The target is the [ribosomal protein bS18]-alanine N-acetyltransferase from Pseudidiomarina.

Target sequence: MSTVKIVQLSNWHEQIAMIENTAAVVPWSRNNLRSCFNAGYQNFGAMTADGNIVGFIIVQQYLRDEWTIMDVAVAPSFQRQGIGNDLVRQVTAAADLAQAEIILEVRESNQAAQQLYDRAGFNQIGKRKEYYPNSDGSREAAIVMSRKPQSI

Starting minibinder sequence: MSEKVKELRERLRKLIRLVFDYQRYVMYNIDAIETMSPEYKQEVIEAMEKIPILQQMIVEVIKELKEEQ

Predicted starting complex, target first:
């Protein structure tokens, strides 16, 4: 478990789609995820010693000083081992160096992710009604959170 | 920097943010479009239609900035 390292992902890895499909309640399509491996994004993965990707974080950086965490997922068998925290800490450290604010949306029902972001210094700044799709055709609210960069 | 350049830069930033806000909404919802109610599907379509309009406005602001600089 301590053998996982956080690496920058410049290229698409099929394992990203596999993780999303097994970890997310309503997963993004492969094409939707792959579209984030272009200019304007800085993405990270959690890699085992064997070179397998077991978690990822997608960060949109179109604005130099305002980034968005688009998606975070960890393979089910690797969850609750601090990997999600390690992925978020990689991003917040990079944001502090760049003096960038991070904004994100997270499902209202996803209390684990909200707590993870809260511990990383994010605060709720809003709520967007009926923002995320559910598998039954209904919608779920998003909690909007932001984090200001820390002094380095 | 002139007042006009400051105004154009602020407008540019707001337009870019709007494009990304609509893009994120579309990205989060497009994969579920086949199972959405007609009302929700229309909301996604409208967001998709706004993106190129906003992008054209960005182009026009960039052109004005080039004339000022």
């Amino acid at each position: 478990m301590s053998t996982v390292k956080i690496v920058q992902l410049s290229n698409w890895h099929e394992q990203i789609a596999m993780i999303e499909n097994t970890a997310a309640v309503v997963p993004w399509s492969r094409n939707n995820l792959r579209s984030c491996f272009n200019a304007g994004y800085q993405n990270f993965g959690a890699m085992t010693a064997d070179g397998n990707i077991v978690g990822f974080i997608i960060v949109q950086q179109y604005l130099r000083d305002e980034w968005t965490i688009m998606d975070v997922a960890v393979a089910p068998s690797f969850q609750r081992q601090g990997i999600g925290n390690d992925l978020v800490r990689q991003v917040t450290a990079a944001a502090d160096l760049a003096q960038a604010e991070i904004i994100l949306e997270v499902r209202e029902s996803n209390q684990a992710a909200q707590q993870l972001y809260d511990r990383a210094g994010f605060n709720q700044i809003g709520k967007r009604k009926e923002y995320y799709p559910n598998s039954d055709g209904s919608r779920e609210a998003a909690i909007v959170m932001s984090r200001k960069p820390q002094s380095i | 920097m002139s007042e006009k350049v400051k105004e154009l830069r602020e407008r540019l930033r707001k337009l870019i943010r709007l494009v990304f806000d609509y893009q994120r909404y579309v990205m989060y919802n497009i994969d579920a479009i086949e199972t959405m109610s007609p009302e929700y599907k229309q909301e996604v379509i409208e967001a998709m239609e706004k993106i190129p309009i906003l992008q054209q406005m960005i182009v026009e602001v960039i052109k004005e900035l080039k004339e000022e600089q």

All structures and effects on binding here are computed rather than measured, and reflect how a prediction judges each interface.

The first variant changes D to N at position 31, in the binder's loop. The aspartate rests against target S29 and hydrogen bonds to its side chain, its backbone and target N32. Predicted binding after the replacement is reduced, so the starting design remains the baseline. The asparagine still lies against S29 but trades those bonds for one to the backbone of target P27. A carboxylate probably suits this cluster of hydrogen bond donors better than an amide does.

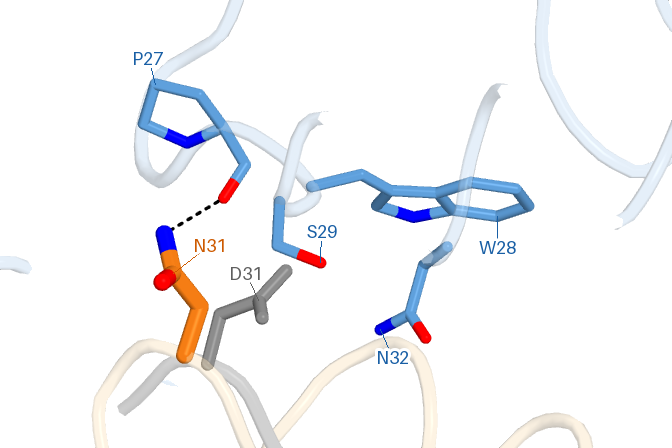
D to N at position 31, with the old side chain in gray, the new one in orange, and target P27, W28, S29 and N32 in blue. In every panel, a dashed line is a polar contact in that particular model; the text follows the consensus of the predictions, so the two can differ.

Next is R to K at position 24, in the binder's first helix. The arginine lies against target T68 and M70 and forms a salt bridge with E105, close to the like-charged target R128. Bearing lysine, the binder is predicted to bind about as strongly, and the baseline keeps arginine. The lysine gives up T68 but retains M70 and the salt bridge, which suggests that either long, positive side chain can serve here.

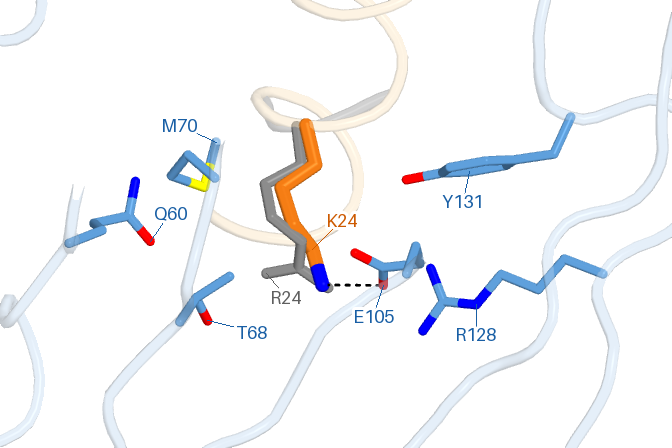
R to K at position 24, with target T68, M70, E105 and R128.

V to M at position 19 alters a first-helix residue that has no consistent contact with the target. With methionine, predicted binding improves, and this variant becomes the baseline. The methionine makes no lasting contact either, although binder Q23 gains a hydrogen bond to target Q60. The benefit may be indirect, as the residue's own contacts do not explain it.

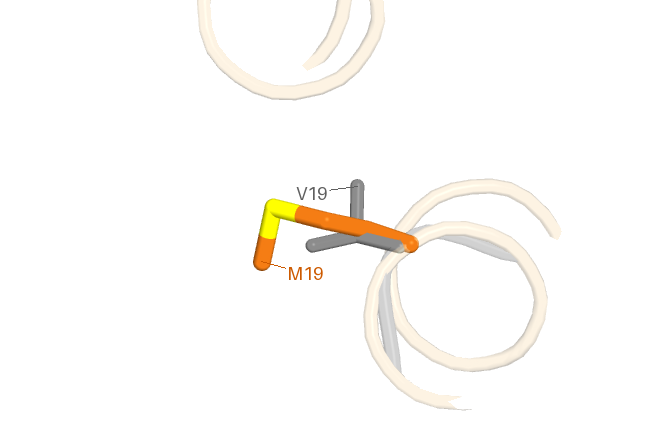
V to M at position 19, with no target residue near enough to be drawn.

In the binder's loop, T to K at position 35 replaces a residue that only grazes target G137. Modelled binding after this replacement is stronger, and K35 joins M19 in the baseline. The lysine brushes target S135 as well as G137. Its longer reach may help along this edge of the interface, but such light contacts leave the cause uncertain.

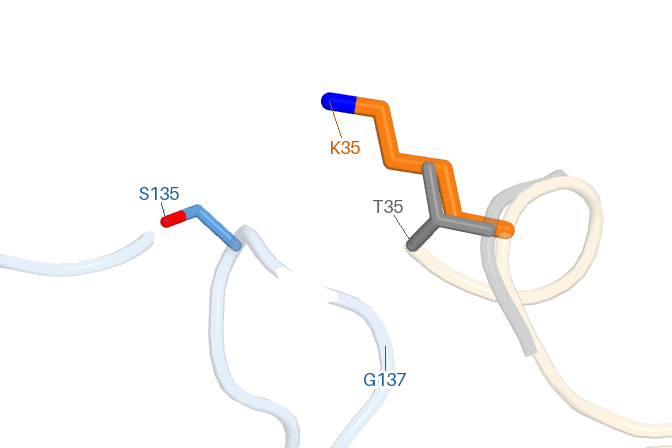
T to K at position 35, with target S135 and G137.

R to G at position 24 removes the side chain that meets target T68 and M70 and pairs with E105. Carrying glycine, the binder is expected to bind far less strongly, and the baseline stands. Only faint contact with target M70 and Y131 remains at this position, and binder F20 loses a contact with target Q60. Since lysine is tolerated, the likely cost is the loss of charge and reach, perhaps compounded by glycine's tendency to loosen a helix.

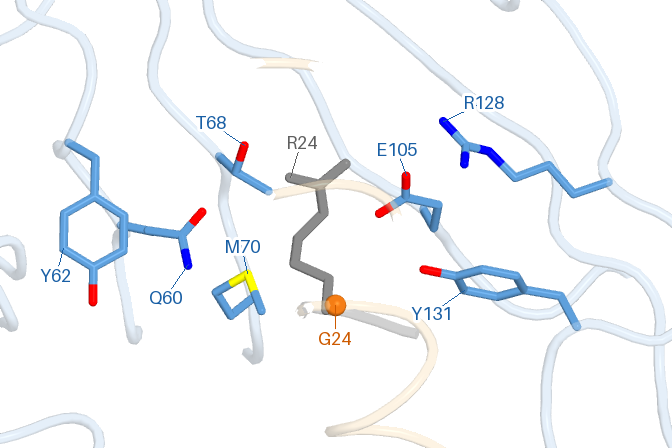
R to G at position 24, with target T68, M70, E105 and Y131.

R to Y at position 13 replaces a first-helix arginine that forms salt bridges with target D65 and E66. With tyrosine, computed binding weakens, so arginine stays. The ring merely skims target R64 and D65, and binder F20 again comes away from target Q60. A neutral aromatic side chain appears to be a poor substitute for a positive charge beside this acidic pair.

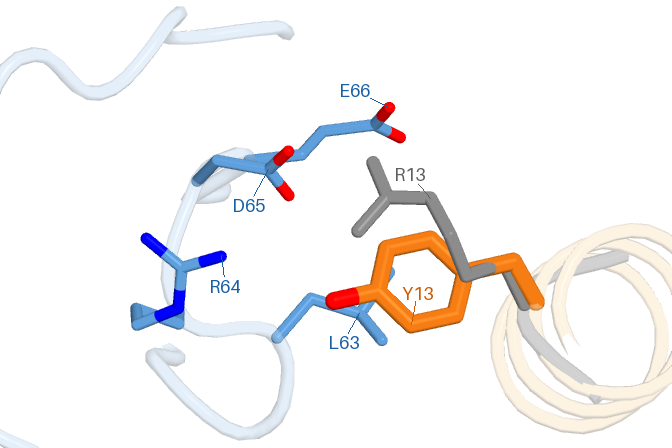
R to Y at position 13, with target L63, R64, D65 and E66.

Another variant changes R to T at position 13, putting a small polar residue in place of the partner of target D65 and E66. Binding after the replacement is predicted to fall, and the baseline is unchanged. The threonine makes only glancing contact with target L63. Both salt bridges disappear, as they do with the much larger tyrosine, which points to the missing charge as the shared cause.

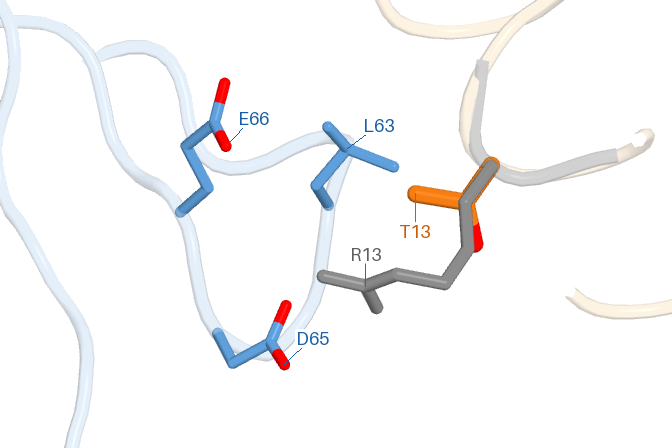
R to T at position 13, with target L63, D65 and E66.

On the binder's second helix, Y to F at position 40 removes a hydroxyl. The tyrosine hydrogen bonds to target E130 and sits against both E130 and R139. Bearing phenylalanine, the binder is predicted to bind less strongly, and tyrosine is retained. The ring now rests on target P133 and R139 with no bond to E130, while binder F20 loses target Q60. The hydroxyl seems useful, either for its bond or for how it positions the ring.

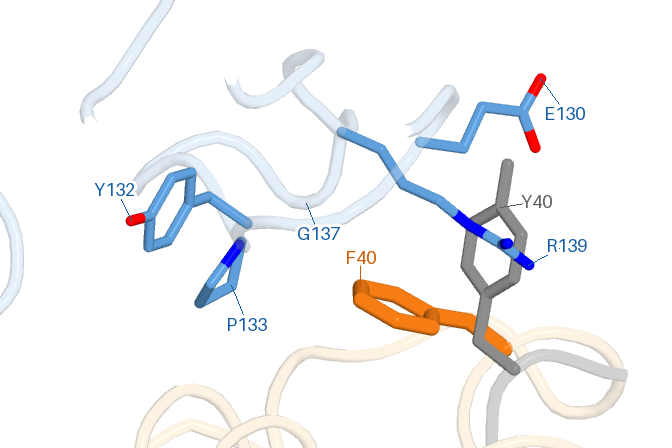
Y to F at position 40, with target E130, P133 and R139.

I to V at position 16 shortens a first-helix side chain that nestles against target Y62 and L63. With valine, modelled binding weakens, and the baseline keeps isoleucine. The valine reaches L63 but not Y62, and the contact between binder F20 and target Q60 is also lost. Isoleucine's extra carbon probably helps fill the space against this hydrophobic stretch of target loop.

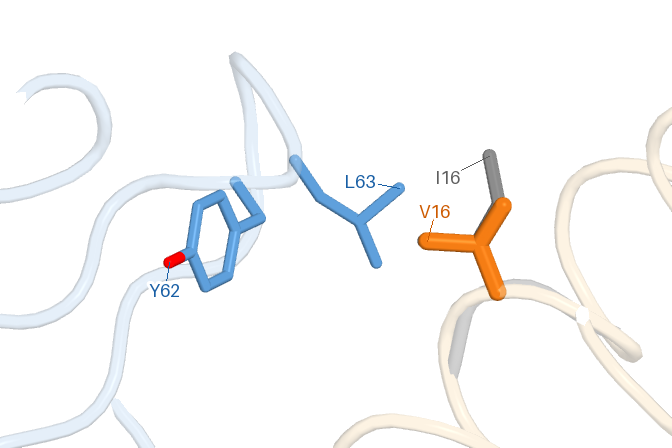
I to V at position 16, with target Y62 and L63.

Y to L at position 28 replaces a ring near the end of the first helix, set among target W28, M70, Y131 and Y132. Predicted binding after this replacement is greatly reduced, and the variant is dropped. The leucine still touches the aromatic residues but no longer meets M70. Hydrophobic character alone appears insufficient in this pocket, which likely favors the length and flat face of tyrosine.

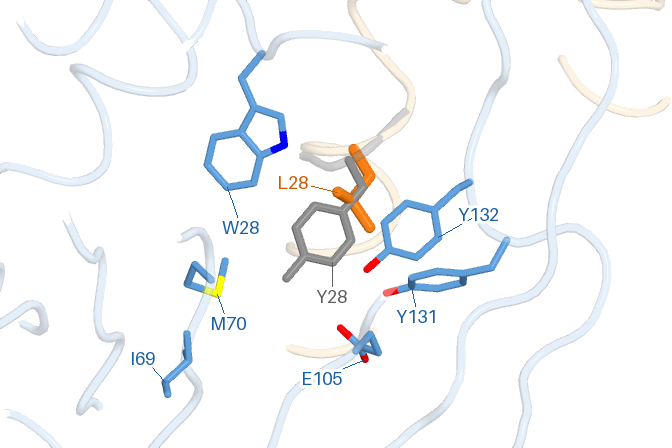
Y to L at position 28, with target W28, M70, Y131 and Y132.

F to D at position 20 puts an acid where a first-helix ring lies against target Q60 and Y62. Carrying aspartate, the binder is expected to bind much less strongly, so phenylalanine stays. The aspartate keeps only Y62, and binder Q23 loses its hydrogen bond to target Q60. The likely penalty combines lost packing surface with the cost of partly burying an unpaired charge.

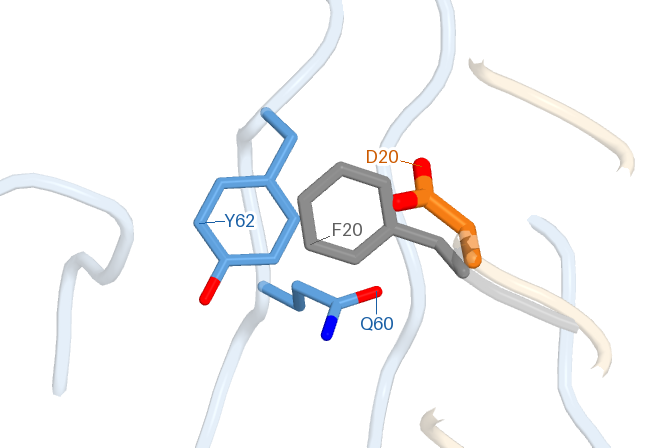
F to D at position 20, with target Q60 and Y62.

Q to N at position 23 shortens the first-helix amide that hydrogen bonds to target Q60. With asparagine, computed binding improves, and the baseline now carries M19, N23 and K35. The bond to Q60 survives, binder R24 gains its own bond to Q60, and binder K35 bonds to the backbone of target S135. In exchange, binder Y25 loses a bond to target R139, and binder N29 leaves target P133. The shorter amide may let the helix settle more favorably around Q60.

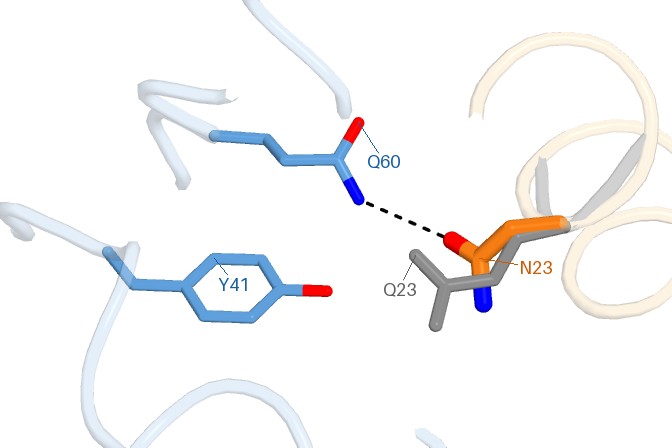
Q to N at position 23, with target Y41 and Q60.

N to G at position 29 changes the residue at the end of the first helix that hydrogen bonds to the backbone of target Y131. Modelled binding after the replacement drops sharply, and the baseline stands. The binder shifts on the target, leaving the glycine in light contact with target P27 and S29. Binder R9, L12 and F20 find new partners in target D65, L63 and T68, respectively, but F20 leaves target Q60 and Y62, and binder N23 loses its bond to Q60. The asparagine may therefore help hold the whole helix in register.

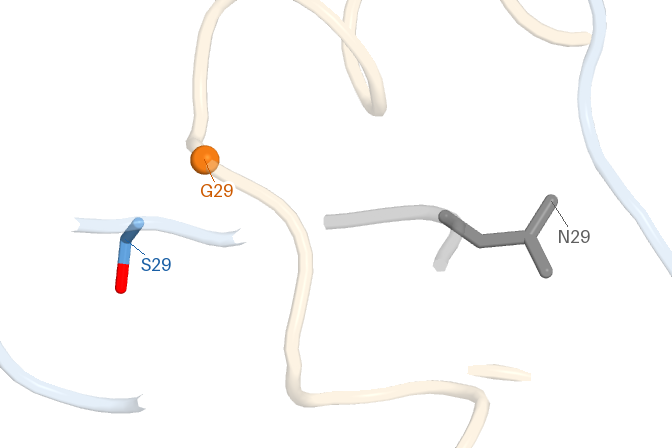
N to G at position 29, with target S29 and the baseline binder superimposed on the variant's pose.

D to Y at position 21 replaces a first-helix acid that sits close to the like charge of target E105. Bearing tyrosine, the binder is predicted to bind far less strongly, and aspartate is kept. The ring lies against target R128 and Y131, and binder Y25, Y28 and N29 pick up contacts. However, binder N23 and R24 lose their bonds to target Q60, as does binder K35 to target S135. The added bulk plausibly disturbs these bonds enough to outweigh any relief from charge repulsion.

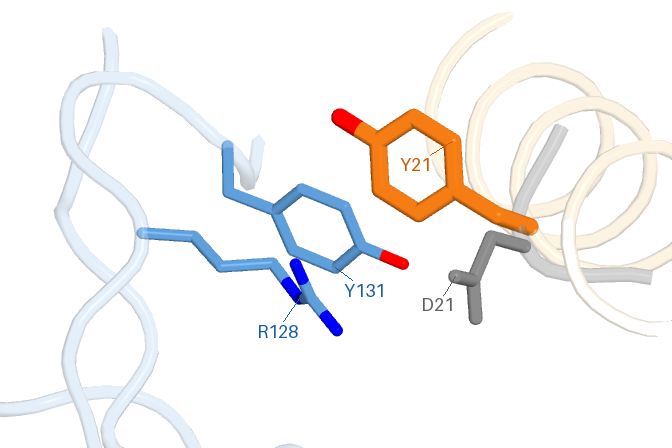
D to Y at position 21, with target R128 and Y131.

R to Y at position 24 replaces an arginine that now bonds to target Q60 in addition to meeting T68, M70 and E105. With tyrosine, predicted binding weakens greatly, and arginine remains in the baseline. The variant cannot be placed reliably on the target, so its contacts offer no explanation. Taken with the lysine and glycine variants, the result suggests a need for a flexible positive side chain that bulk alone cannot meet.

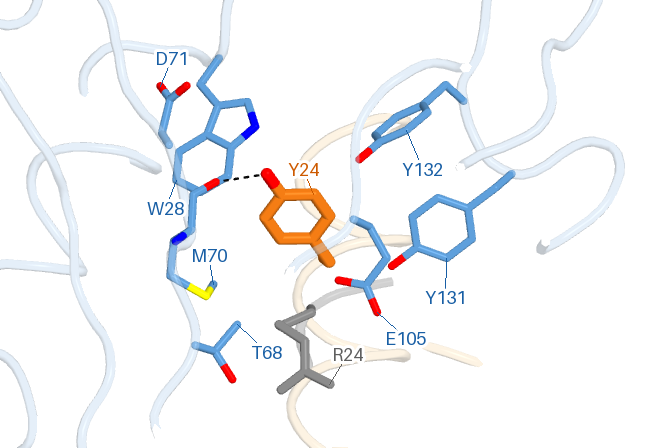
R to Y at position 24, with target T68, M70, E105 and Y131.

Y to R at position 40 exchanges the second-helix ring, which in the current baseline rests on target P133 and R139. Computed binding after this replacement is much weaker, and the variant is set aside. The arginine forms a salt bridge with target E130 but presses against the positive R139 and leaves P133. The bonds from binder R24 to target Q60 and from binder K35 to target S135 also vanish. Repulsion and lost ring packing probably cost more than the new salt bridge returns.

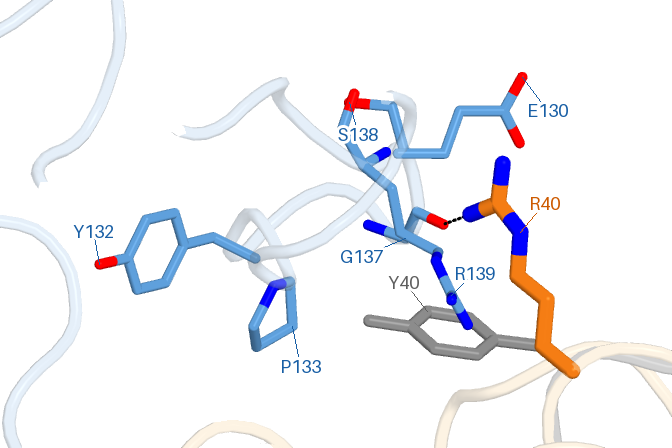
Y to R at position 40, with target E130, P133 and R139.

R to Y at position 17 replaces a first-helix arginine that forms a salt bridge with target E66. Carrying tyrosine, the binder is expected to bind less strongly, so the baseline is unchanged. The ring lies against E66, and binder R24 loses its bond to target Q60, while binder Y25, N29 and Y40 gain contacts. As at position 13, this acidic patch seems to favor an opposite charge over simple contact.

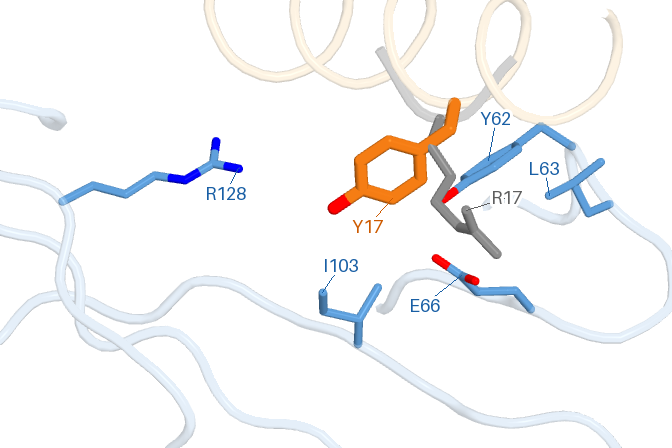
R to Y at position 17, with target Y62, L63 and E66.

R to L at position 13 puts an aliphatic residue in place of the arginine that bridges target D65 and E66. With leucine, modelled binding weakens, and arginine is retained. The leucine scarcely reaches target L63. Binder R24 and Y28 gain contacts with target E105 and M70, respectively, but binder F20, N23 and R24 all disengage from target Q60. Leucine suits a helix well, so lost charge pairing remains the simplest reading of all three replacements here.

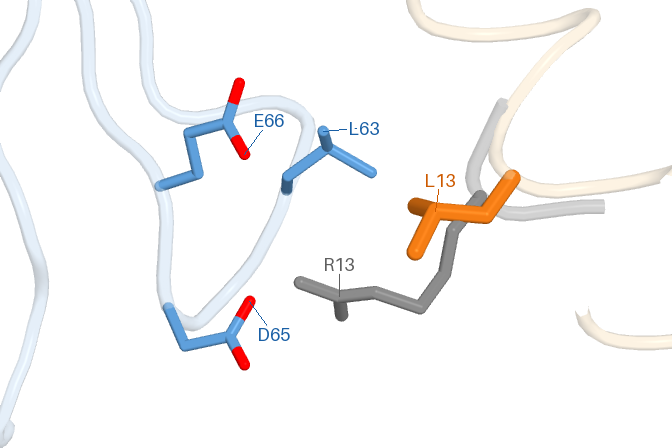
R to L at position 13, with target L63, D65 and E66.

The best design overall combines V to M at position 19, Q to N at position 23 and T to K at position 35. It is predicted to bind far better than the starting design, and its interface is modelled with confidence.

Final sequence: MSEKVKELRERLRKLIRLMFDYNRYVMYNIDAIEKMSPEYKQEVIEAMEKIPILQQMIVEVIKELKEEQ

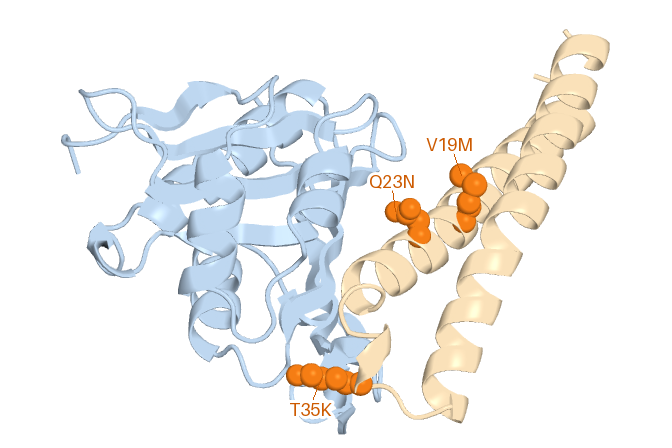
The whole final complex, with the target in pale blue, the binder in pale orange and the side chains that differ from the start as orange spheres.

The predictions favor a binder whose first helix matches a run of acidic and hydrophobic patches on the target. Arginines at binder positions 13 and 17 serve the patch at target D65 and E66, where every neutral replacement tried does worse. Position 24 calls for a long positive side chain that lies along target M70 and reaches E105, with lysine about equal to arginine in the starting design. The favored packing comes from binder I16 on target Y62 and L63, binder F20 on target Q60 and Y62, and binder Y28 among target W28, M70, Y131 and Y132.

Among polar contacts, the predictions favor binder N23 at target Q60, binder N29 at the backbone of target Y131, and binder D31 at target S29 and N32. Tyrosine is preferred at binder position 40, beside target P133 and R139. Binder M19 and K35 are worth keeping, although the basis of their predicted benefit is less clear.

The changes to avoid, by the same predictions, are glycine at positions 24 and 29, smaller side chains at 16, 20 and 28, tyrosine at 21 or 24, and arginine at 40. A replacement that adds a local contact can still lower predicted binding, and many of the weaker variants also lose contacts with target Q60.